# Tuning a nanobody against ribosomal protein bS20

The target is small ribosomal subunit protein bS20 from Spirochaetota.

Target sequence: MPNNLNAAKRQRQNVSRRLRNRTVKSSCKTAIKAFEVALKDNNKEVAEEKFKLSVKMLDSAAGKGIFHKNTVARKKSRMSAALAGINA

Starting nanobody, numbered sequentially along the chain: QWQLVESGGGLVQAGGSLRLSCTASGFAVSSVPMGWYRQTAGNEREWVAFISISGFIKYADSVEGRFTISRDNAKNTVYLQMNSLKPEDTAVYYCAAKEYDARSGRYTRYWGQGTPVTVSS

In silico complex, binder last:
């Protein structure tokens, strides 16, 4: 009896967490794609805006354990370098 | 493979007009940002005008209000309409395409051969 109640609670928490993680991953991908579109379009103002949004979302996702911090750090470094090159 | 060919340069009196053309081959002008630059002897190329893939347009302060960049995708050509020309606009004008590689995060710029413009007083 107690094990069934704990298992049901754990299952609801697992389903909810998986949905949140998938939503966060999708939102990150959307923000990064918008940044890459702005880079390709060579639109510095939009690229800077989308860069800031992407960094905020990636850091938040790393804090939730959705992405490893080293993966996020590498991605941010590549994005920063690409942004710096937009005028070169 | 990617080529840009400028035309339309020449000699014009101050206050006159010229239209420069830049015809691309090997890529669509709608698929990359395009721009115009100019260069005087002993100086670096100076940016003049820009049109992005999405149609966002910018001009250097020195030409804004006098020059117009446009794109004709059917002819695969970018134009620079130059009005109210001044002797200071005398330069070799270059068309440029700017390609972004998302994998490397690097840009490559492709240039035409240039078309000379002389504005006499």
């Amino acid at each position: 009896m107690p094990n069934n109640l704990n298992a049901a609670k754990r299952q609801r928490q697992n389903v909810s967490r998986r949905l949140r993680n998938r939503t966060v991953k999708s939102s990150c991908k959307t923000a990064i794609k918008a940044f890459e579109v702005a880079l390709k379009d060579n639109n510095k103002e939009v690229a800077e805006e989308k860069f800031k949004l992407s960094v905020k979302m990636l850091d938040s996702a790393a804090g939730k354990g959705i992405f490893h911090k080293n993966t996020v750090a590498r991605k941010k470094s590549r994005m920063s370098a690409a942004l710096a090159g937009i005028n070169a | 493979q990617w080529q840009l060919v400028e035309s339309g340069g020449g000699l014009v009196q101050a206050g006159g007009s010229l239209r420069l053309s830049c015809t691309a081959s090997g890529f669509a002008v709608s698929s990359v940002p395009m721009g115009w630059y100019r260069q005087t002897a002993g100086n670096e190329r100076e940016w003049v005008a820009f049109i992005s893939i999405s149609g966002f347009i910018k001009y250097a302060d020195s030409v804004e209000g006098r020059f117009t960049i446009s794109r004709d995708n059917a002819k695969n050509t970018v134009y620079l309409q130059m009005n109210s020309l001044k002797p200071e606009d005398t330069a070799v004008y270059y068309c440029a395409a700017k390609e972004y590689d998302a994998r490397s995060g690097r840009y490559t710029r492709y240039w035409g051969q240039g078309t000379p413009v002389t504005v006499s007083s």

All structures and outcomes described here come from computation, and none has been measured in an experiment.

## CDR2 and the target's Asp41

The first step is F56R, in the nanobody's CDR2, and it ranks higher than the starting design. Phe56 only rests against the target's Asn43. Arg56 keeps that contact and adds a salt bridge to the target's Asp41, along with a hydrogen bond to its backbone. Pairing a long, positive side chain with an acidic one probably explains the predicted gain. This variant becomes the parent, the best design so far, on which further mutations are made.

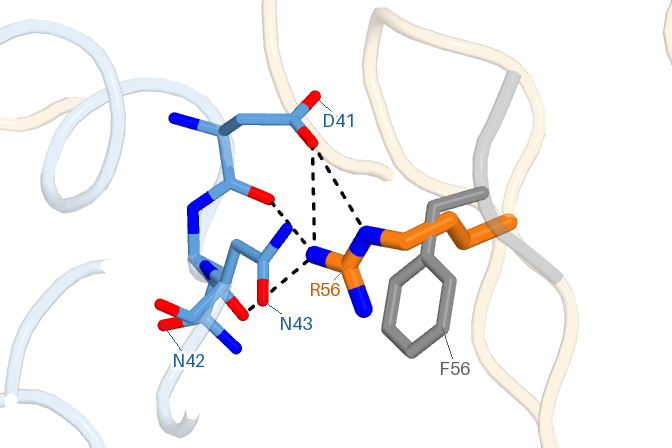
F56R beside the target's Asp41, Asn42 and Asn43, with the old side chain in gray, the new one in orange and target residues in blue. Throughout, dashed lines are the polar contacts of just the one model drawn; only those that persist from model to model count as bonds in the text.

## The CDR3 tyrosines

Y100A brings a large predicted loss. In the parent, Tyr100 of CDR3 lies against Leu39 on a target helix; with alanine there, the nanobody can no longer be placed reliably on the target. A methyl group presumably cannot cover the hydrophobic surface that the ring does.

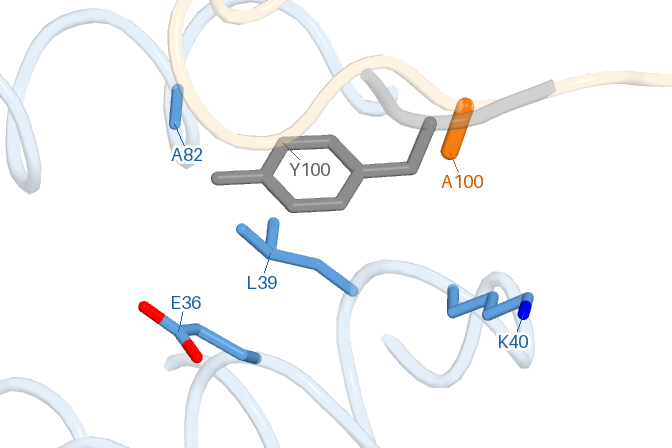
Y100A near the target's Glu36, Leu39, Lys40 and Ala82.

The next step, R56Y/Y107R, ranks far lower than the parent. The nanobody's Tyr107 normally sits against the target's Leu39, Gly85 and Ile86 and hydrogen bonds to the Leu39 backbone. The variant has no dependable modelled complex. Putting a charge on that largely nonpolar patch could hurt, as could giving up the Arg56 salt bridge.

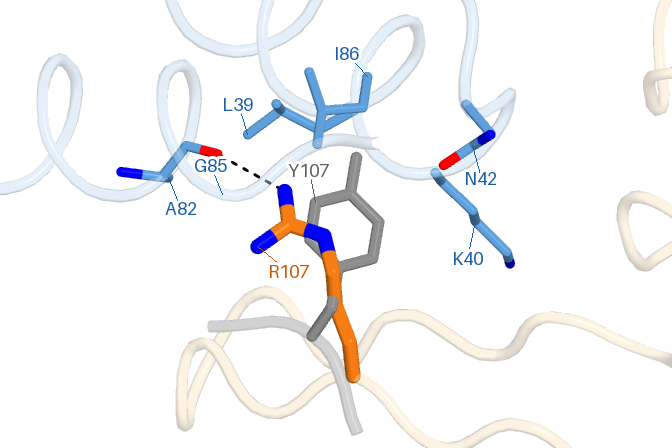
Y107R among the target's Leu39, Ala82, Gly85 and Ile86.

S54K/Y107V is predicted to diminish binding sharply. The parent's Ser54 hydrogen bonds to the target's Asp41 through both its backbone and its hydroxyl. Lysine offers a complementary charge but probably cannot copy that close geometry, while valine has much less reach than Tyr107. With no clear binding arrangement to inspect, either mutation could be responsible.

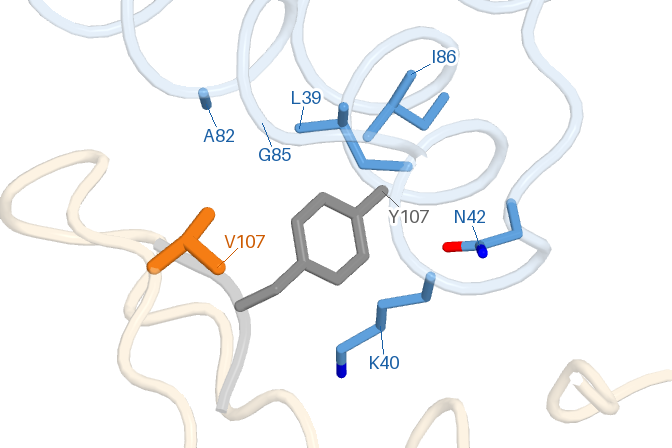
Y107V with the target's Leu39, Ala82, Gly85 and Ile86.

With K98I/Y107W, the design ranks lower. The nanobody's Lys98 hydrogen bonds to the target's Asn42 and to the backbone of Ile86 and Ala88, whereas Ile98, with no side-chain donor, finds no lasting partner. Trp107 stays on the target's Leu39 and Gly85, leaves Ile86 and moves its hydrogen bond to the Ala82 backbone. Some contacts appear elsewhere, but the nanobody's Pro33 lets go of the target's Asp41 and Asn42, which suggests a wider shift.

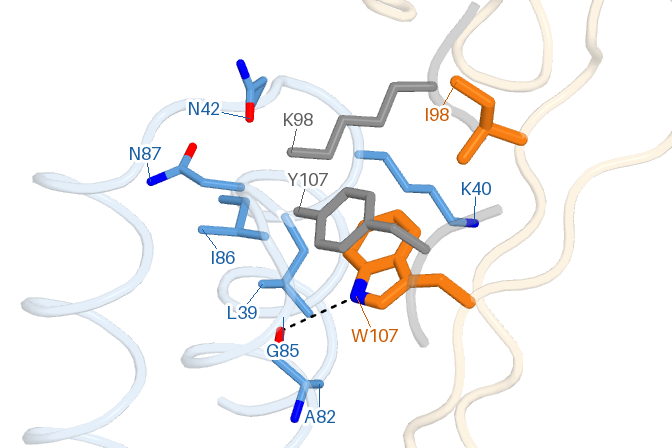
K98I/Y107W near the target's Leu39, Asn42, Ala82, Gly85 and Ile86.

## CDR2 and its neighbouring loops

R56N/G105I gives a predicted loss. Asparagine is too short and lacks the charge to replace the salt bridge between Arg56 and the target's Asp41. In CDR3, Gly105 only grazes the target's Ala82, and a branched side chain there might restrict the loop's shape. The variant's placement is too uncertain to check either idea.

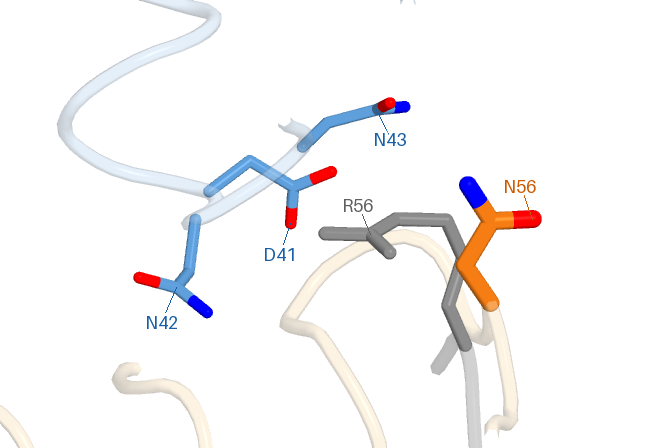
R56N beside the target's Asp41, Asn42 and Asn43.

Combining CDR1 and CDR2 mutations in S31L/S54M ranks far lower. The nanobody's Ser31 hardly reaches the target's Lys40, so it has little contact to lose. Methionine at 54, however, removes the hydroxyl that bonds to the target's Asp41. That looks the likelier cause, although the mutations come together and no convincing complex emerges.

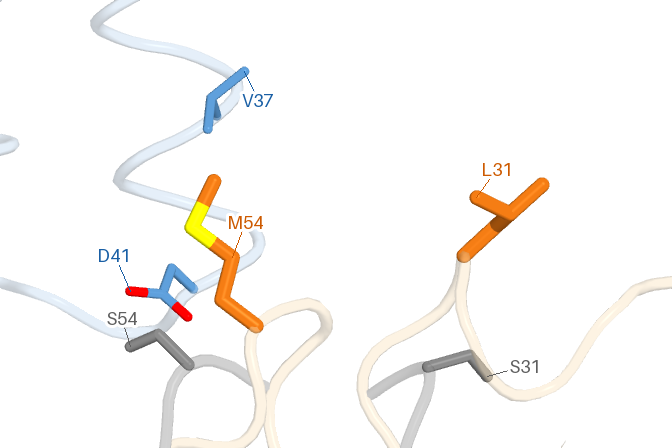
S31L/S54M with the target's Val37 and Asp41.

For I53Q/R56Y, the predicted loss is large. The parent's Ile53 leans on the target's Lys40 and Asp41, and its backbone hydrogen bonds to that aspartate. Glutamine makes this position polar while tyrosine removes the charge at 56, so CDR2 may be losing its hold in two places. The variant does not settle into a reliable orientation.

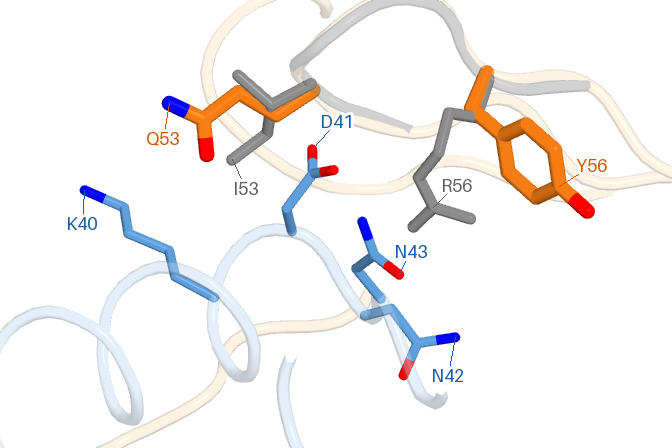
I53Q/R56Y laid onto the parent's pose, beside the target's Lys40, Asp41, Asn42 and Asn43.

## CDR3 along the target's helices

R56N/Y100L ranks lower than the parent. Leu100 still meets the target's Leu39, but Asn56 only brushes the target's Asp41. The nanobody's Pro33 also loses its contacts, and the Ile53 backbone switches its hydrogen bond from the target's Asp41 to Lys40. Since the complex survives here and not with Y100A, leucine may partly stand in for the ring.

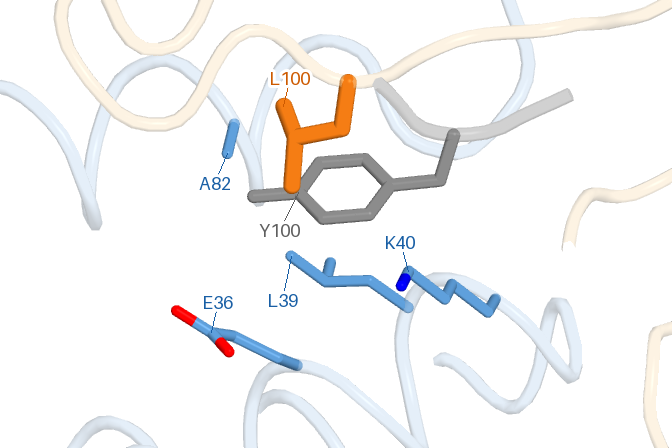
Y100L near the target's Glu36, Leu39, Lys40 and Ala82.

Y100F/R109I leaves the ranking essentially unchanged. Phe100 lies against the target's Leu39, Lys40 and Ala82, which suggests that the tyrosine hydroxyl is dispensable. Ile109 gives up the hydrogen bond from Arg109 to the backbone of the target's Ala88, and Lys98 loses its bond to the target's Asn42. These effects may be small or may cancel, and the parent stays as it is.

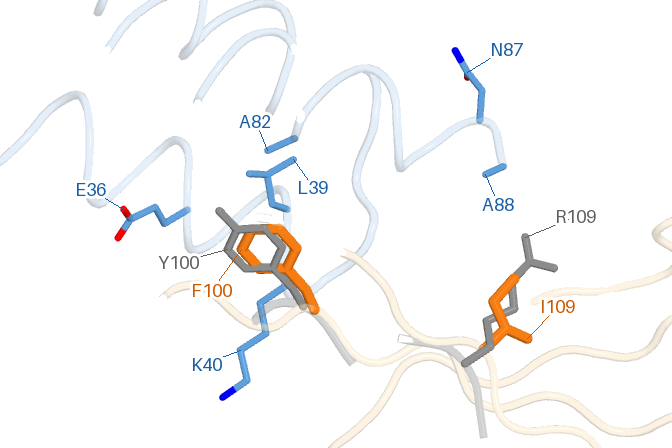
Y100F/R109I with the target's Leu39, Lys40, Ala82 and Ala88.

Y100M/Y107F is predicted to diminish binding greatly. Methionine replaces a rigid ring on the target's Leu39 with a flexible chain, and phenylalanine at 107 lacks the hydroxyl that bonds to the same leucine's backbone. No trustworthy complex results. The earlier response to Y100A makes position 100 a suspect, but this pair cannot settle the matter.

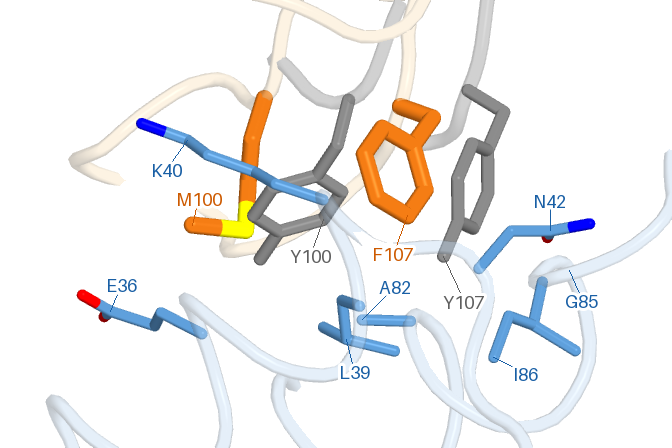
Y100M/Y107F among the target's Leu39, Lys40, Ala82, Gly85 and Ile86.

E99D/R106E is predicted to boost binding. The nanobody's Glu99 has no stable target contact, but the shorter Asp99 forms a salt bridge with the target's Lys40. Position 106 makes no lasting contact before or after, though reversing its charge might suit such a basic target.

Nearby, the nanobody's Ala102 now touches the target's Glu36, and Tyr107 leaves the target's Leu39 to hydrogen bond with the Ala82 backbone. The salt bridge is the most direct explanation, but neither mutation is tested alone. Both join F56R in the new parent.

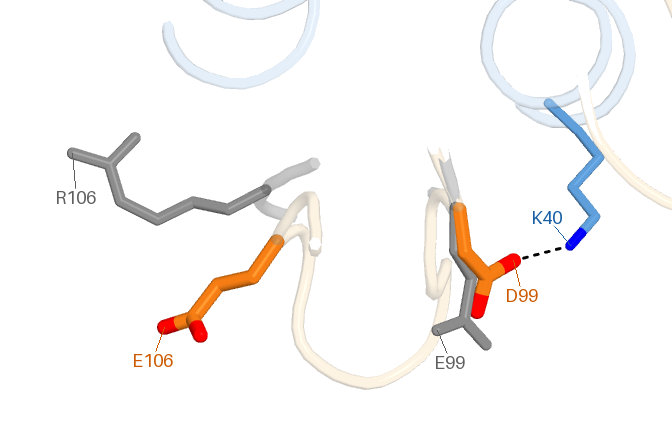
E99D/R106E with the target's Lys40.

## Around the target's Asp41 and Asn42

R56T, made on this updated parent, ranks lower. Thr56 keeps none of the arginine's contacts with the target's Asp41 and Asn43. As a single mutation, it supports the reading of the first step: this position seems to benefit from reach and positive charge, and a short polar side chain supplies neither.

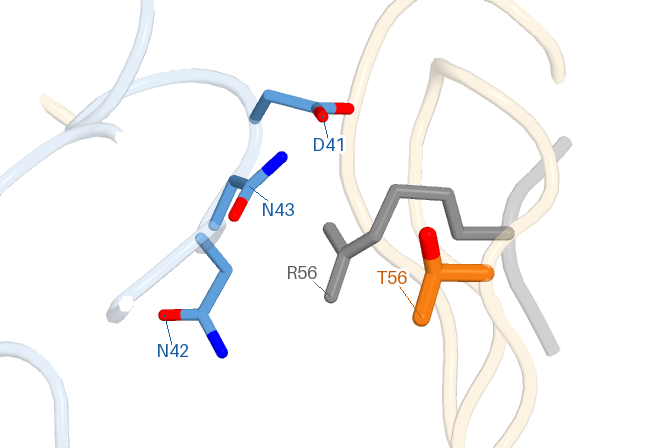
R56T beside the target's Asp41, Asn42 and Asn43.

The pair I53Q/R56Y returns on the current parent and again gives a large predicted loss. As before, it replaces the isoleucine lying on the target's Lys40 and Asp41, removes the Arg56 salt bridge and leaves the nanobody's position unresolved. The CDR3 changes apparently cannot make up for this disruption of CDR2.

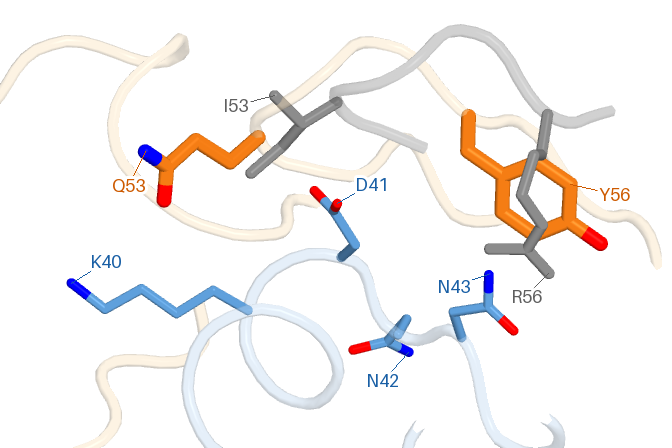
I53Q/R56Y near the target's Lys40, Asp41, Asn42 and Asn43.

S31R ranks about level with the parent. Like the serine it replaces, Arg31 makes only glancing contact with the target's Lys40, so this CDR1 position seems to lie at the rim, with room to spare. That tolerance also points toward S54M as the source of the earlier S31L/S54M loss. The mutation is not kept.

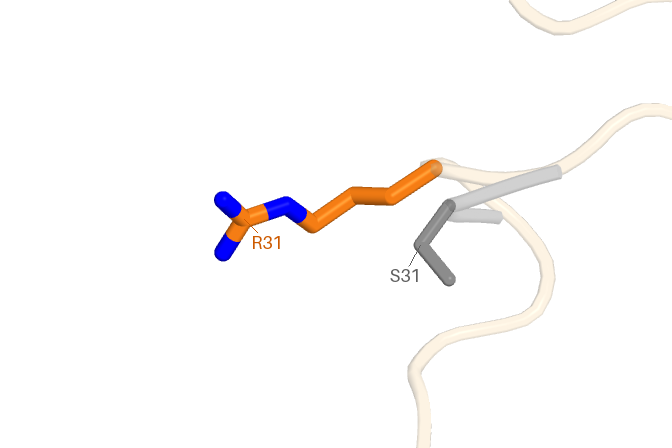
S31R, with no target residue close enough to be drawn.

A steep predicted loss follows F50L/S54N. The nanobody's Phe50 presses on the target's Asn42, which Leu50 scarcely reaches. Asn54, although polar, keeps neither the backbone nor the side-chain hydrogen bond that Ser54 makes to the target's Asp41. CDR3 also loses contacts with the target's Glu36 and Ala88. Every replacement of Ser54 has ranked far lower, though always alongside another mutation.

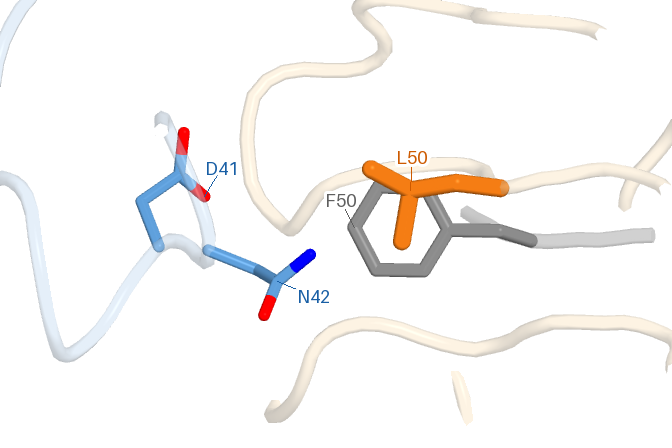
F50L beside the target's Asp41 and Asn42.

## CDR3 and CDR1 on the helical face

A102R ranks lower than the parent. Arg102 keeps the alanine's contact with the target's Glu36 and adds a salt bridge to it, so the local contacts do not explain the result. Elsewhere, Tyr100 comes off the target's Ala82, and Tyr107 moves its hydrogen bond from that residue back to the target's Leu39. Making room for arginine may cost CDR3 more than the charge pair returns.

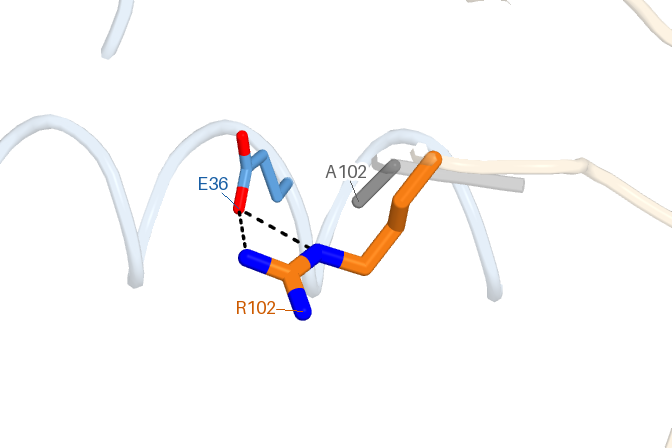
A102R with the target's Glu36.

P33V/Y107F delivers a predicted gain. In CDR1, Val33 touches the target's Asp41 and Asn42, as proline did. Phe107 gives up the tyrosine's contacts with the target's Ala82 and lies against Leu39 as well as Gly85 and Ile86. The nanobody's Tyr100 gains contact with the target's Glu36, while Ile53 stops packing against Asp41 and Lys98 loses its bond to Ala88.

A plain ring may fit the nonpolar patch better, or valine may relax the CDR1 backbone; the pair does not distinguish them. Because Y107F is accommodated here, Y100M looks more responsible for the earlier Y100M/Y107F loss, although the parents differ. P33V and Y107F are both kept.

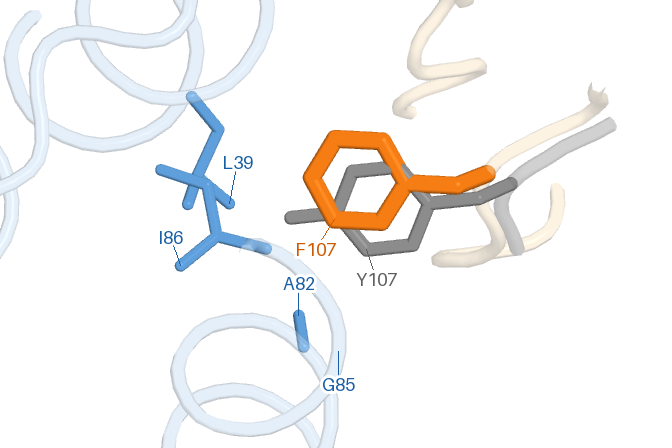
Y107F among the target's Leu39, Ala82, Gly85 and Ile86.

## The whole interface

The best design overall carries P33V/F56R/E99D/R106E/Y107F. It ranks far higher than the start, and its interface is predicted with moderate confidence.

Final sequence: QWQLVESGGGLVQAGGSLRLSCTASGFAVSSVVMGWYRQTAGNEREWVAFISISGRIKYADSVEGRFTISRDNAKNTVYLQMNSLKPEDTAVYYCAAKDYDARSGEFTRYWGQGTPVTVSS

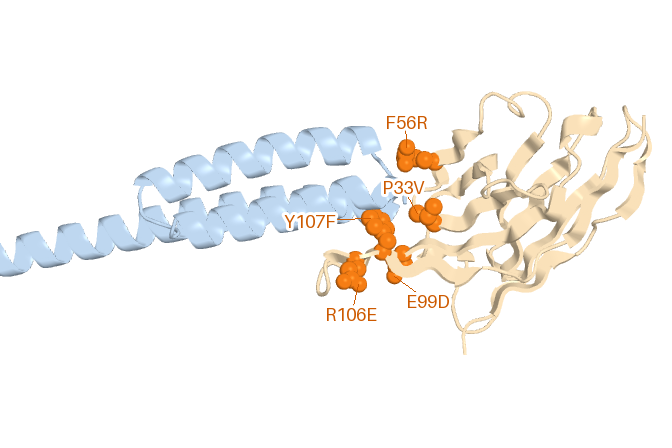
The final complex, with the target in pale blue, the nanobody in pale orange and the side chains that differ from the start as orange spheres.

The predictions favor a binder that surrounds the target's Asp41, where a helix gives way to a loop. On the nanobody, that means small hydrogen-bonding side chains at Ser52 and Ser54, a hydrophobic Ile53 with its backbone bonded to the aspartate, and a long, positive Arg56. Val33 and Phe50 supply nonpolar surfaces against the target's Asn42.

In CDR3, they favor aromatic rings at 100 and 107 to cover the target's Leu39, Ala82, Gly85 and Ile86. Tyrosine or phenylalanine appears workable at either position, with Tyr100 and Phe107 in the best design. Polar contacts border this patch: the nanobody's Asp99 and Lys58 pair with the target's Lys40 and Glu45, respectively, while Lys98 and Arg109 donate hydrogen bonds to the backbone at the target's C-terminal end.

Single mutations argue against alanine at 100, a short neutral residue at 56 and arginine at 102, even though that arginine makes a salt bridge. Paired mutations warn, less directly, against replacing Phe50, Ile53, Ser54 or Lys98, and against giving up either CDR3 ring. Added charge appears most useful where it reaches a partner while leaving those rings seated on the target.